# Side-chain swaps in a minibinder against a Streptomyces NTF2 family protein

The target is a nuclear transport factor 2 family protein from Streptomyces.

Target sequence: MSDAVLPDWFAHALEGFTAGDMERFVKIYHPDAVHEFPIGPAPAPERLEGREAIGEYLKSVPERGKFDAIDVLSVRDMGSNPQAEGELVIEAQGRGAFHDGTPFETRYVWFVKHQDRQVRNFREYVTLRLSELPD

Starting minibinder: MKAREALKQFQEEQKRATKIVFEFVDKVLGQMANSDDESKEEISEIIERVLYAASKAMQEKKEELEHSLKGFDPDDNHESEVDIFARYFLGEN

Backbone model:
């Protein structure tokens, strides 16, 4: 159950993943933003510093496969702090297929600090599984 | 055949572990709605500790599977299972 609403600028950007428009998602990051994957999965780097590095990573995602859906399951408001005017904890799930047709599913918890309609820090915990093994 | 069954078992274990972790996270996040800012920070820290520990445990199981696949009989026709594991779970290729 959500206690907050996903900001419209974030929701619009998320649609980019299923539309194949990674630039839409990249543009919501502040130029000095940080994106972290504290425990993976490979090949994601543990930490990406700056919008340029984040953009290079995100452009590589469509090279492996295509998302069919990314669903936001819940949004929680953490309040403001000295580093951001807002902080959200978001549960989400994704599904899609690798380009060879192998289906995958992902589950996420995102910790997002934002200010002025831009992401300042994005920390992502993600798991991936295959819906069925390829032949 | 044993290698493919090991891959299937790994997938089912990840699905089950993911479900358990996310049900816990959702329950704890639900408690956050009526908490003050200091409590929200403590709850967030607890959630991150659980997420990190669960993710690390899943990574250890991936390493165990990788080791197990190397130990299968070389005359066993398991080359595709090794390639599947490397490609999709180790970030290779």
């Amino acid at each position: 159950m959500s206690d907050a609403v996903l900001p419209d600028w974030f929701a619009h950007a998320l649609e980019g993943f299923t539309a194949g428009d990674m630039e839409r998602f990249v543009k919501i990051y502040h130029p000095d933003a940080v994106h972290e994957f504290p425990i993976g999965p490979a090949p994601a780097p543990e930490r990406l510093e700056g919008r340029e590095a984040i953009g290079e990573y995100l452009k590589s995602v469509p090279e492996r496969g295509k998302f069919d859906a990314i669903d936001v399951l819940s949004v929680r408001d953490m309040g403001s702090n000295p580093q951001a005017e807002g902080e959200l904890v978001i549960e989400a799930q994704g599904r899609g297929a690798f380009h060879d047709g192998t289906p995958f599913e992902t589950r996420y918890v995102w910790f997002v600090k934002h200010q002025d309609r831009q992401v300042r820090n994005f920390r992502e915990y993600v798991t991936l599984r295959l819906s069925e093994l390829p032949d | 055949m044993k290698a493919r069954e090991a891959l299937k078992q790994f997938q089912e274990e990840q699905k089950r572990a993911t479900k358990i972790v996310f049900e816990f996270v959702d329950k704890v996040l639900g408690q956050m709605a009526n908490s003050d800012d200091e409590s929200k920070e403590e709850i967030s820290e607890i959630i991150e500790r659980v997420l990190y520990a669960a993710s690390k445990a899943m990574q250890e199981k991936k390493e165990e599977l990788e080791h197990s696949l190397k130990g299968f009989d070389p005359d066993d026709n398991h080359e595709s299972e090794v390639d599947i594991f490397a490609r999709y779970f180790l970030g290779e290729n």

All the structures and binding effects below come from computation, not from experiment.

## The target's I39 loop and the strands around E91

The first mutant carries Q59→R in the binder's helix 2, and it is predicted to bind more tightly. Q59 has no steady partner, whereas the arginine lies against target I39 and hydrogen-bonds to the backbone of G40. Its extra reach probably lets it bury some hydrophobic surface while its tip finds a backbone carbonyl. R59 goes into the working design.

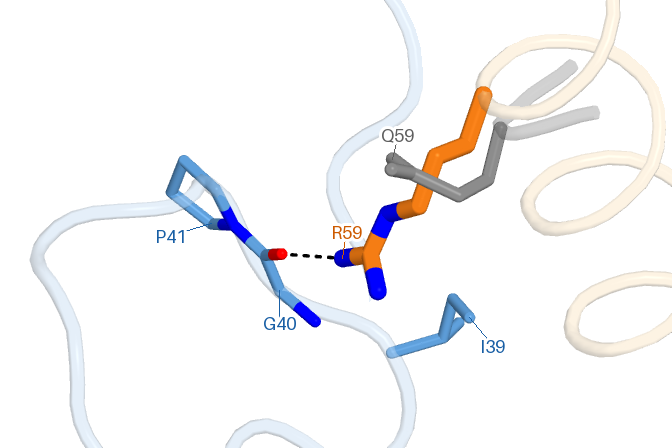
Q59→R beside target I39, G40 and P41, with the old side chain in gray, the new one in orange and target residues in blue. Each close-up shows one of several predicted models, with close polar atoms joined by dashes; the text goes by what most predictions agree on, which may be fewer bonds.

With D26→R in helix 1, the modelled interface deteriorates. The swap looks attractive, since D26 sits near the like-charged target E91 and arginine makes a salt bridge with it. However, the new positive charge also lands close to target R107, and binder Y88 loses touch with target L130. These costs may outweigh the salt bridge, and D26 stays.

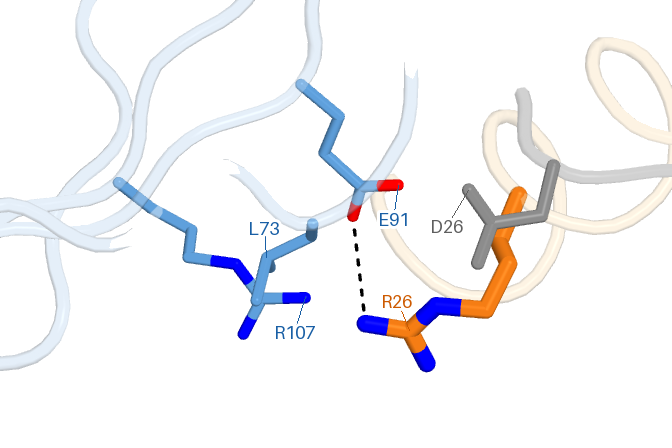
D26→R with target L73, E91 and R107.

S55→T, in helix 2, leaves predicted binding about the same. Serine and threonine both rest on target I39, and the added methyl group finds no new partner. The working design keeps serine.

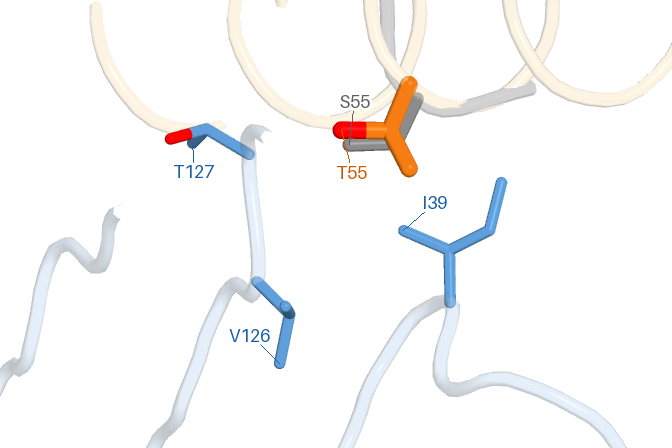
S55→T near target I39, V126 and T127.

## The sheet face around target V109 and Y125

Two helix 1 swaps come together in K8→L and F22→Y, and this mutant is predicted to bind far more weakly. In the working design, binder K8 only grazes target L133, while F22 lies across target R107, Y108 and V109. The mutant cannot be placed on the target with confidence, so there are no new contacts to read. A hydroxyl forced into the snug F22 site is a plausible cause, but the two swaps cannot be separated, and neither is kept.

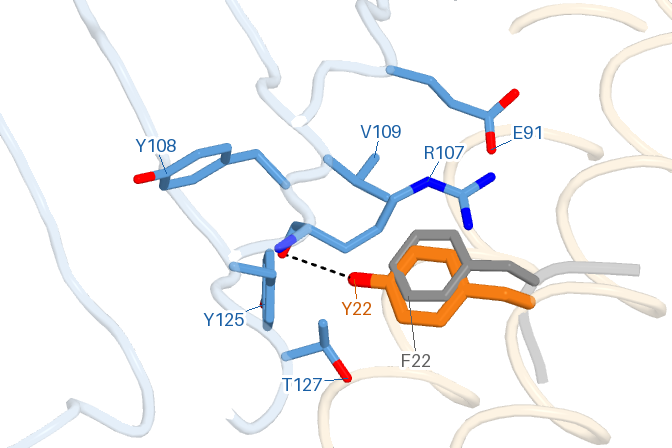
F22→Y among target E91, R107, Y108, V109, Y125 and T127.

Pairing K15→A with F22→N, both in helix 1, is predicted to destabilize the complex severely. Again, no reliable binding arrangement emerges. Binder K15 has no steady target contact at this stage, so suspicion falls on replacing the F22 ring with a small polar amide, although this pair alone cannot prove it. Both swaps are dropped.

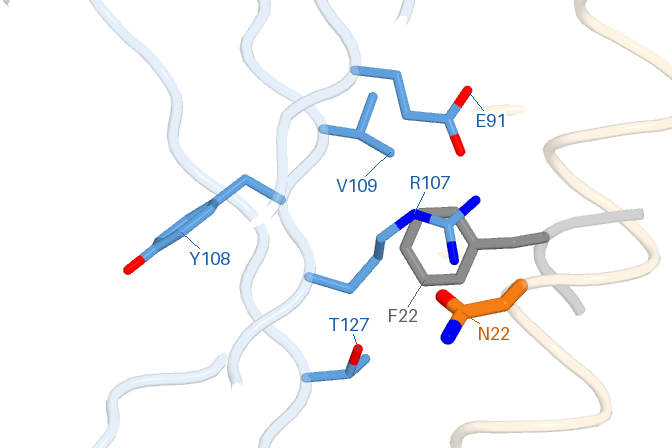
F22→N with target E91, R107, Y108, V109 and T127.

The modelled interface improves with S55→L in helix 2. Serine touches only target I39, but leucine also reaches Y125 and T127, linking the loop to the neighboring strand. Given that threonine made no difference, the likely requirement is a hydrophobic side chain long enough to span that gap. L55 joins R59 in the working design.

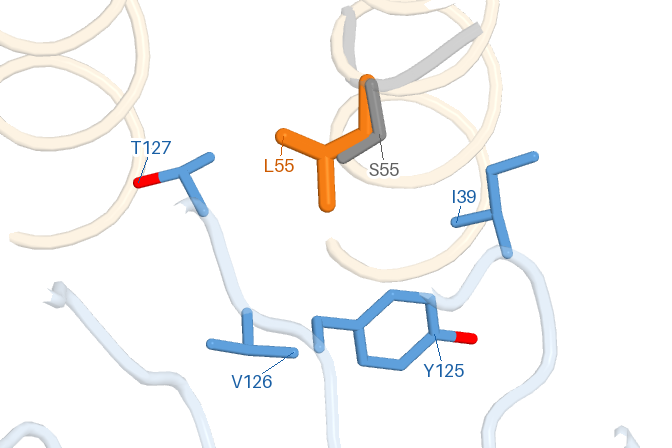
S55→L between target I39, Y125, V126 and T127.

F22→N on its own is predicted to bind far more weakly. The helix 1 phenylalanine now covers target R107, Y108, V109 and T127, and with asparagine there the model finds no convincing fit. This swap is therefore damaging even without K15→A. Together with the tyrosine mutant, it suggests that the site favors a large, fully nonpolar side chain. F22 stays.

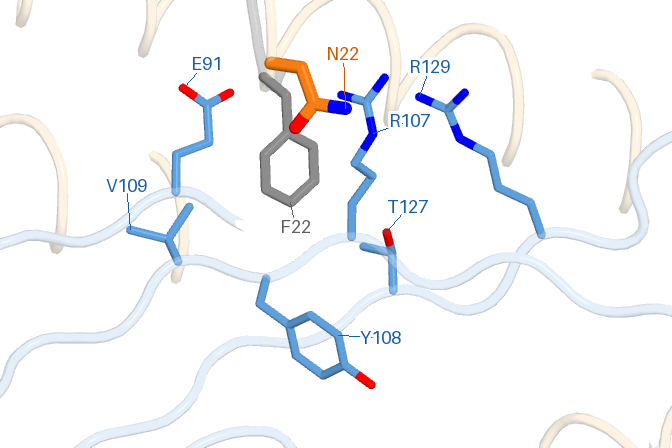
F22→N facing target R107, Y108, V109 and T127.

## The rim of the interface

K61→A, in helix 2, makes the modelled interface deteriorate sharply. Neither lysine nor alanine has a steady contact with the target, yet the binder shifts position. Binder Q11 loses its hydrogen bond to the target L130 backbone and K15 leaves target R129, while helix 2 gains packing on target F111, R123 and Y125. The contacts do not explain why this swap moves the binder. The lysine is retained.

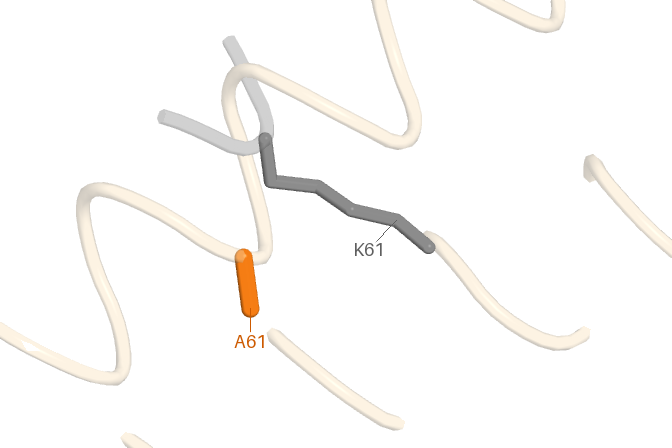
K61→A, with no target residue close enough to be drawn.

Predicted binding is essentially unchanged by K8→R in helix 1. Lysine packs against target L133 and arginine only brushes it, while binder M58 settles against target T127. With no net benefit, the swap is left out.

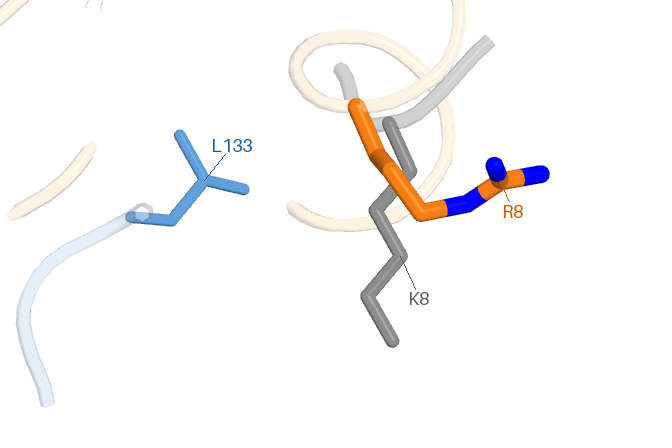
K8→R next to target L133.

The next mutant combines D26→Q in helix 1 with E41→I in helix 2, and it is predicted to destabilize the complex strongly. Locally it looks good: glutamine removes the charge repulsion with target E91 and hydrogen-bonds to S74, R76 and E91. Binder position 41 trades a faint contact with target M78 for packing on N81.

Elsewhere, some packing is gained, but binder T18 leaves target R107, F22 leaves T127, and R59 loses its bond to the G40 backbone. The new contacts may pull the binder away from better ones. Neither swap can be blamed individually, and both are discarded.

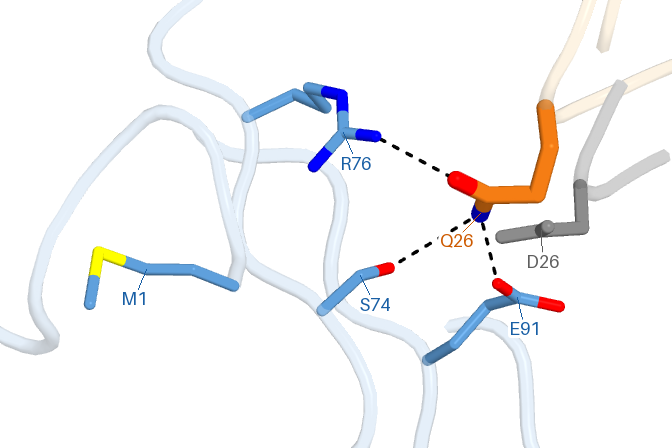
D26→Q with target S74, R76 and E91.

## The target's C-terminal stretch, T127 to L133

Q11→M in helix 1 and M58→E in helix 2 are together predicted to stabilize the complex. Binder Q11 hydrogen-bonds to the target L130 backbone and touches L133. Methionine gives up that bond but lies along L130, S131, E132 and L133, as a long, flexible, nonpolar chain can. At binder position 58, a marginal contact with target T127 becomes a hydrogen bond from the glutamate.

Binder Q14 also engages, bonding to target T127 and the L128 backbone and packing on R129, although the contacts of T18 with target R107 and F22 with Y108 are lost. The credit belongs to the pair, and both swaps enter the working design.

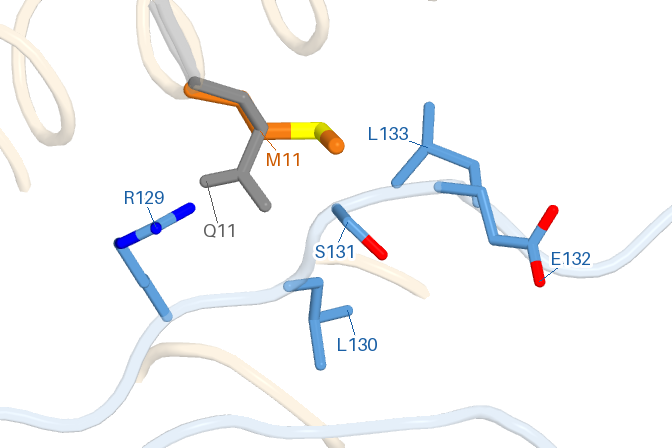
Q11→M along target R129, L130, S131, E132 and L133.

K15→A, now alone, has no appreciable effect on predicted binding. Alanine at this helix 1 position still touches target R129, so the rest of the lysine seems dispensable. That fits F22→N being the main problem when the two were paired. The working design keeps K15.

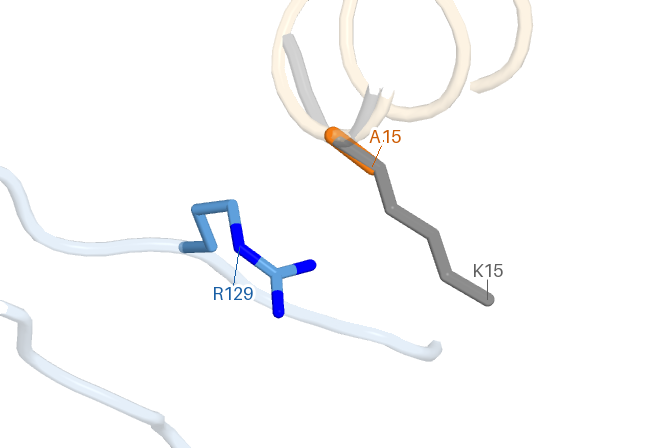
K15→A beside target R129.

The Q14→I mutant, also in helix 1, is predicted to bind more weakly. Isoleucine cannot make the glutamine's hydrogen bonds to target T127 and the L128 backbone, and it only skims T127 and R129. Binder M11 also loses contact with target S131 and E132. The exposed polar groups on this strand apparently need a hydrogen-bonding partner, and Q14 stays.

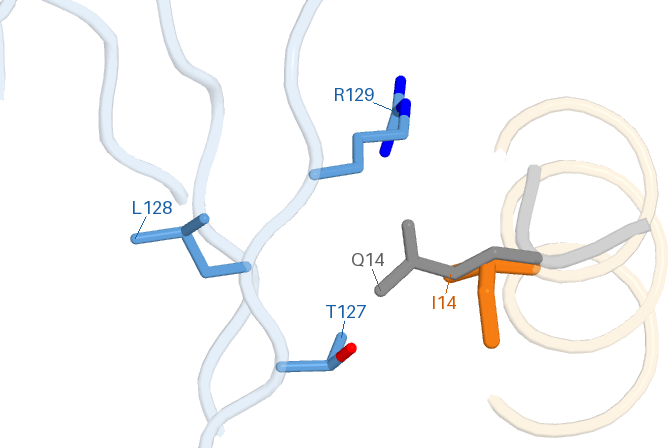
Q14→I facing target T127, L128 and R129.

## Helix 3 and the surroundings of target R129

With K19→D in helix 1 and Y88→N in helix 3, the modelled interface holds about level. Binder K19 has no steady partner, while aspartate forms a salt bridge with target R129, and nearby T18 gains a hydrogen bond to the same arginine. Meanwhile, binder Y88 packs on target F98, T102, L130 and P134 and bonds to D100 and T102, but asparagine keeps only the F98 contact. A gain may be cancelling a loss, or both swaps may matter little. Neither is carried forward.

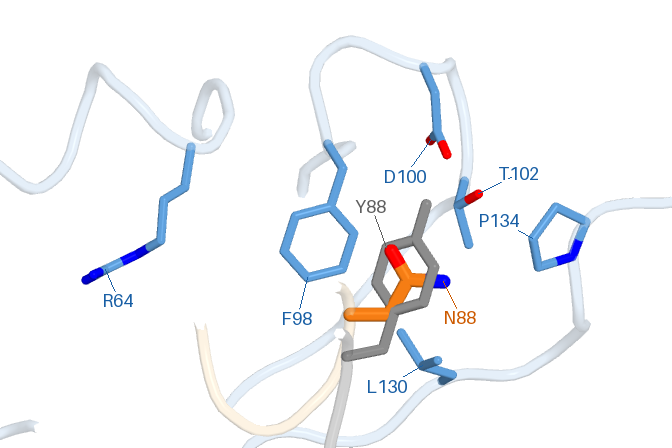
Y88→N near target F98, D100, T102, L130 and P134.

K8→R in helix 1 plus N93→Q at the binder's C-terminal end is predicted to bind about as well as the working design. Lysine and arginine both make only glancing contact with target L133, and glutamine loses the asparagine's faint touch on target R64. Both positions seem peripheral, and the swaps are set aside.

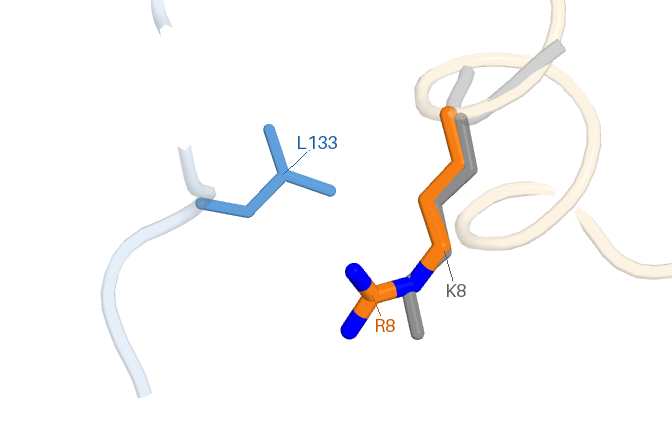
K8→R alongside target L133.

T18→Q in helix 1 makes no real difference to predicted binding. Threonine hardly reaches target T127, whereas glutamine packs on and hydrogen-bonds to both T127 and R129. However, binder Q14 loses its own bond to T127, and K15 sits near the like-charged target R129. The glutamines may simply compete for a partner, and T18 stays.

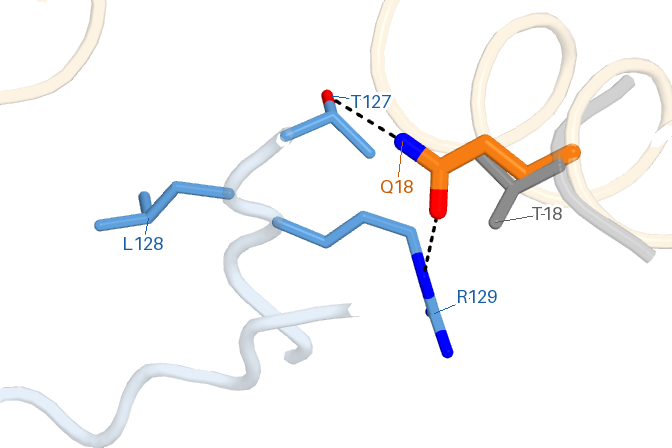
T18→Q with target T127, L128 and R129.

## The whole interface

The best design carries Q11→M, S55→L, M58→E and Q59→R. It is predicted to bind far more tightly than the starting minibinder, and its interface is modelled with confidence.

Final minibinder: MKAREALKQFMEEQKRATKIVFEFVDKVLGQMANSDDESKEEISEIIERVLYAALKAEREKKEELEHSLKGFDPDDNHESEVDIFARYFLGEN

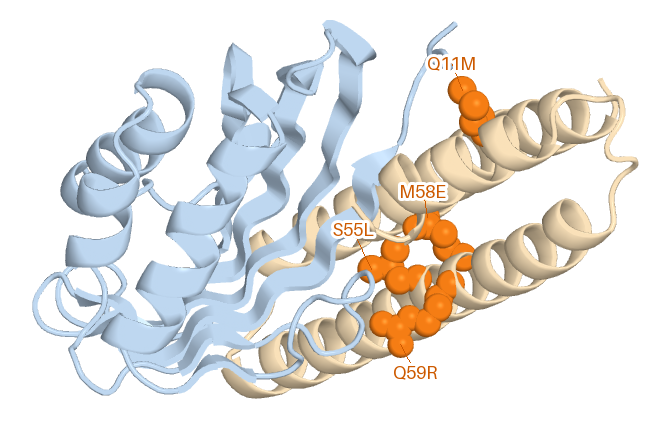
The final complex, with the target in pale blue, the binder in pale orange and side chains that differ from the start as orange spheres.

On the target's sheet, the predictions favor phenylalanine at binder position 22, over R107, V109 and T127. At the I39 loop, they favor a hydrophobe of leucine's length at binder 55 and an arginine at 59 that reaches the G40 backbone. Along the target's C-terminal stretch, they favor a hydrogen-bonding glutamine at binder 14, with methionine at 11 and glutamate at 58 supported only as a pair.

Binder L29, E48 and L51 also contact the sheet, but they are never varied, so their importance is untested. Binder positions 8, 15, 18 and 93 look tolerant of arginine, alanine, glutamine and glutamine, respectively.

The predictions argue against a small polar residue at binder 22, and possibly tyrosine too, against isoleucine at 14, and against trimming K61 to alanine despite its lack of steady contacts. They also argue against arginine at binder 26, where target E91 has R107 close by. On this target, a new salt bridge or hydrogen bond is not enough to predict tighter binding, so check what it displaces elsewhere.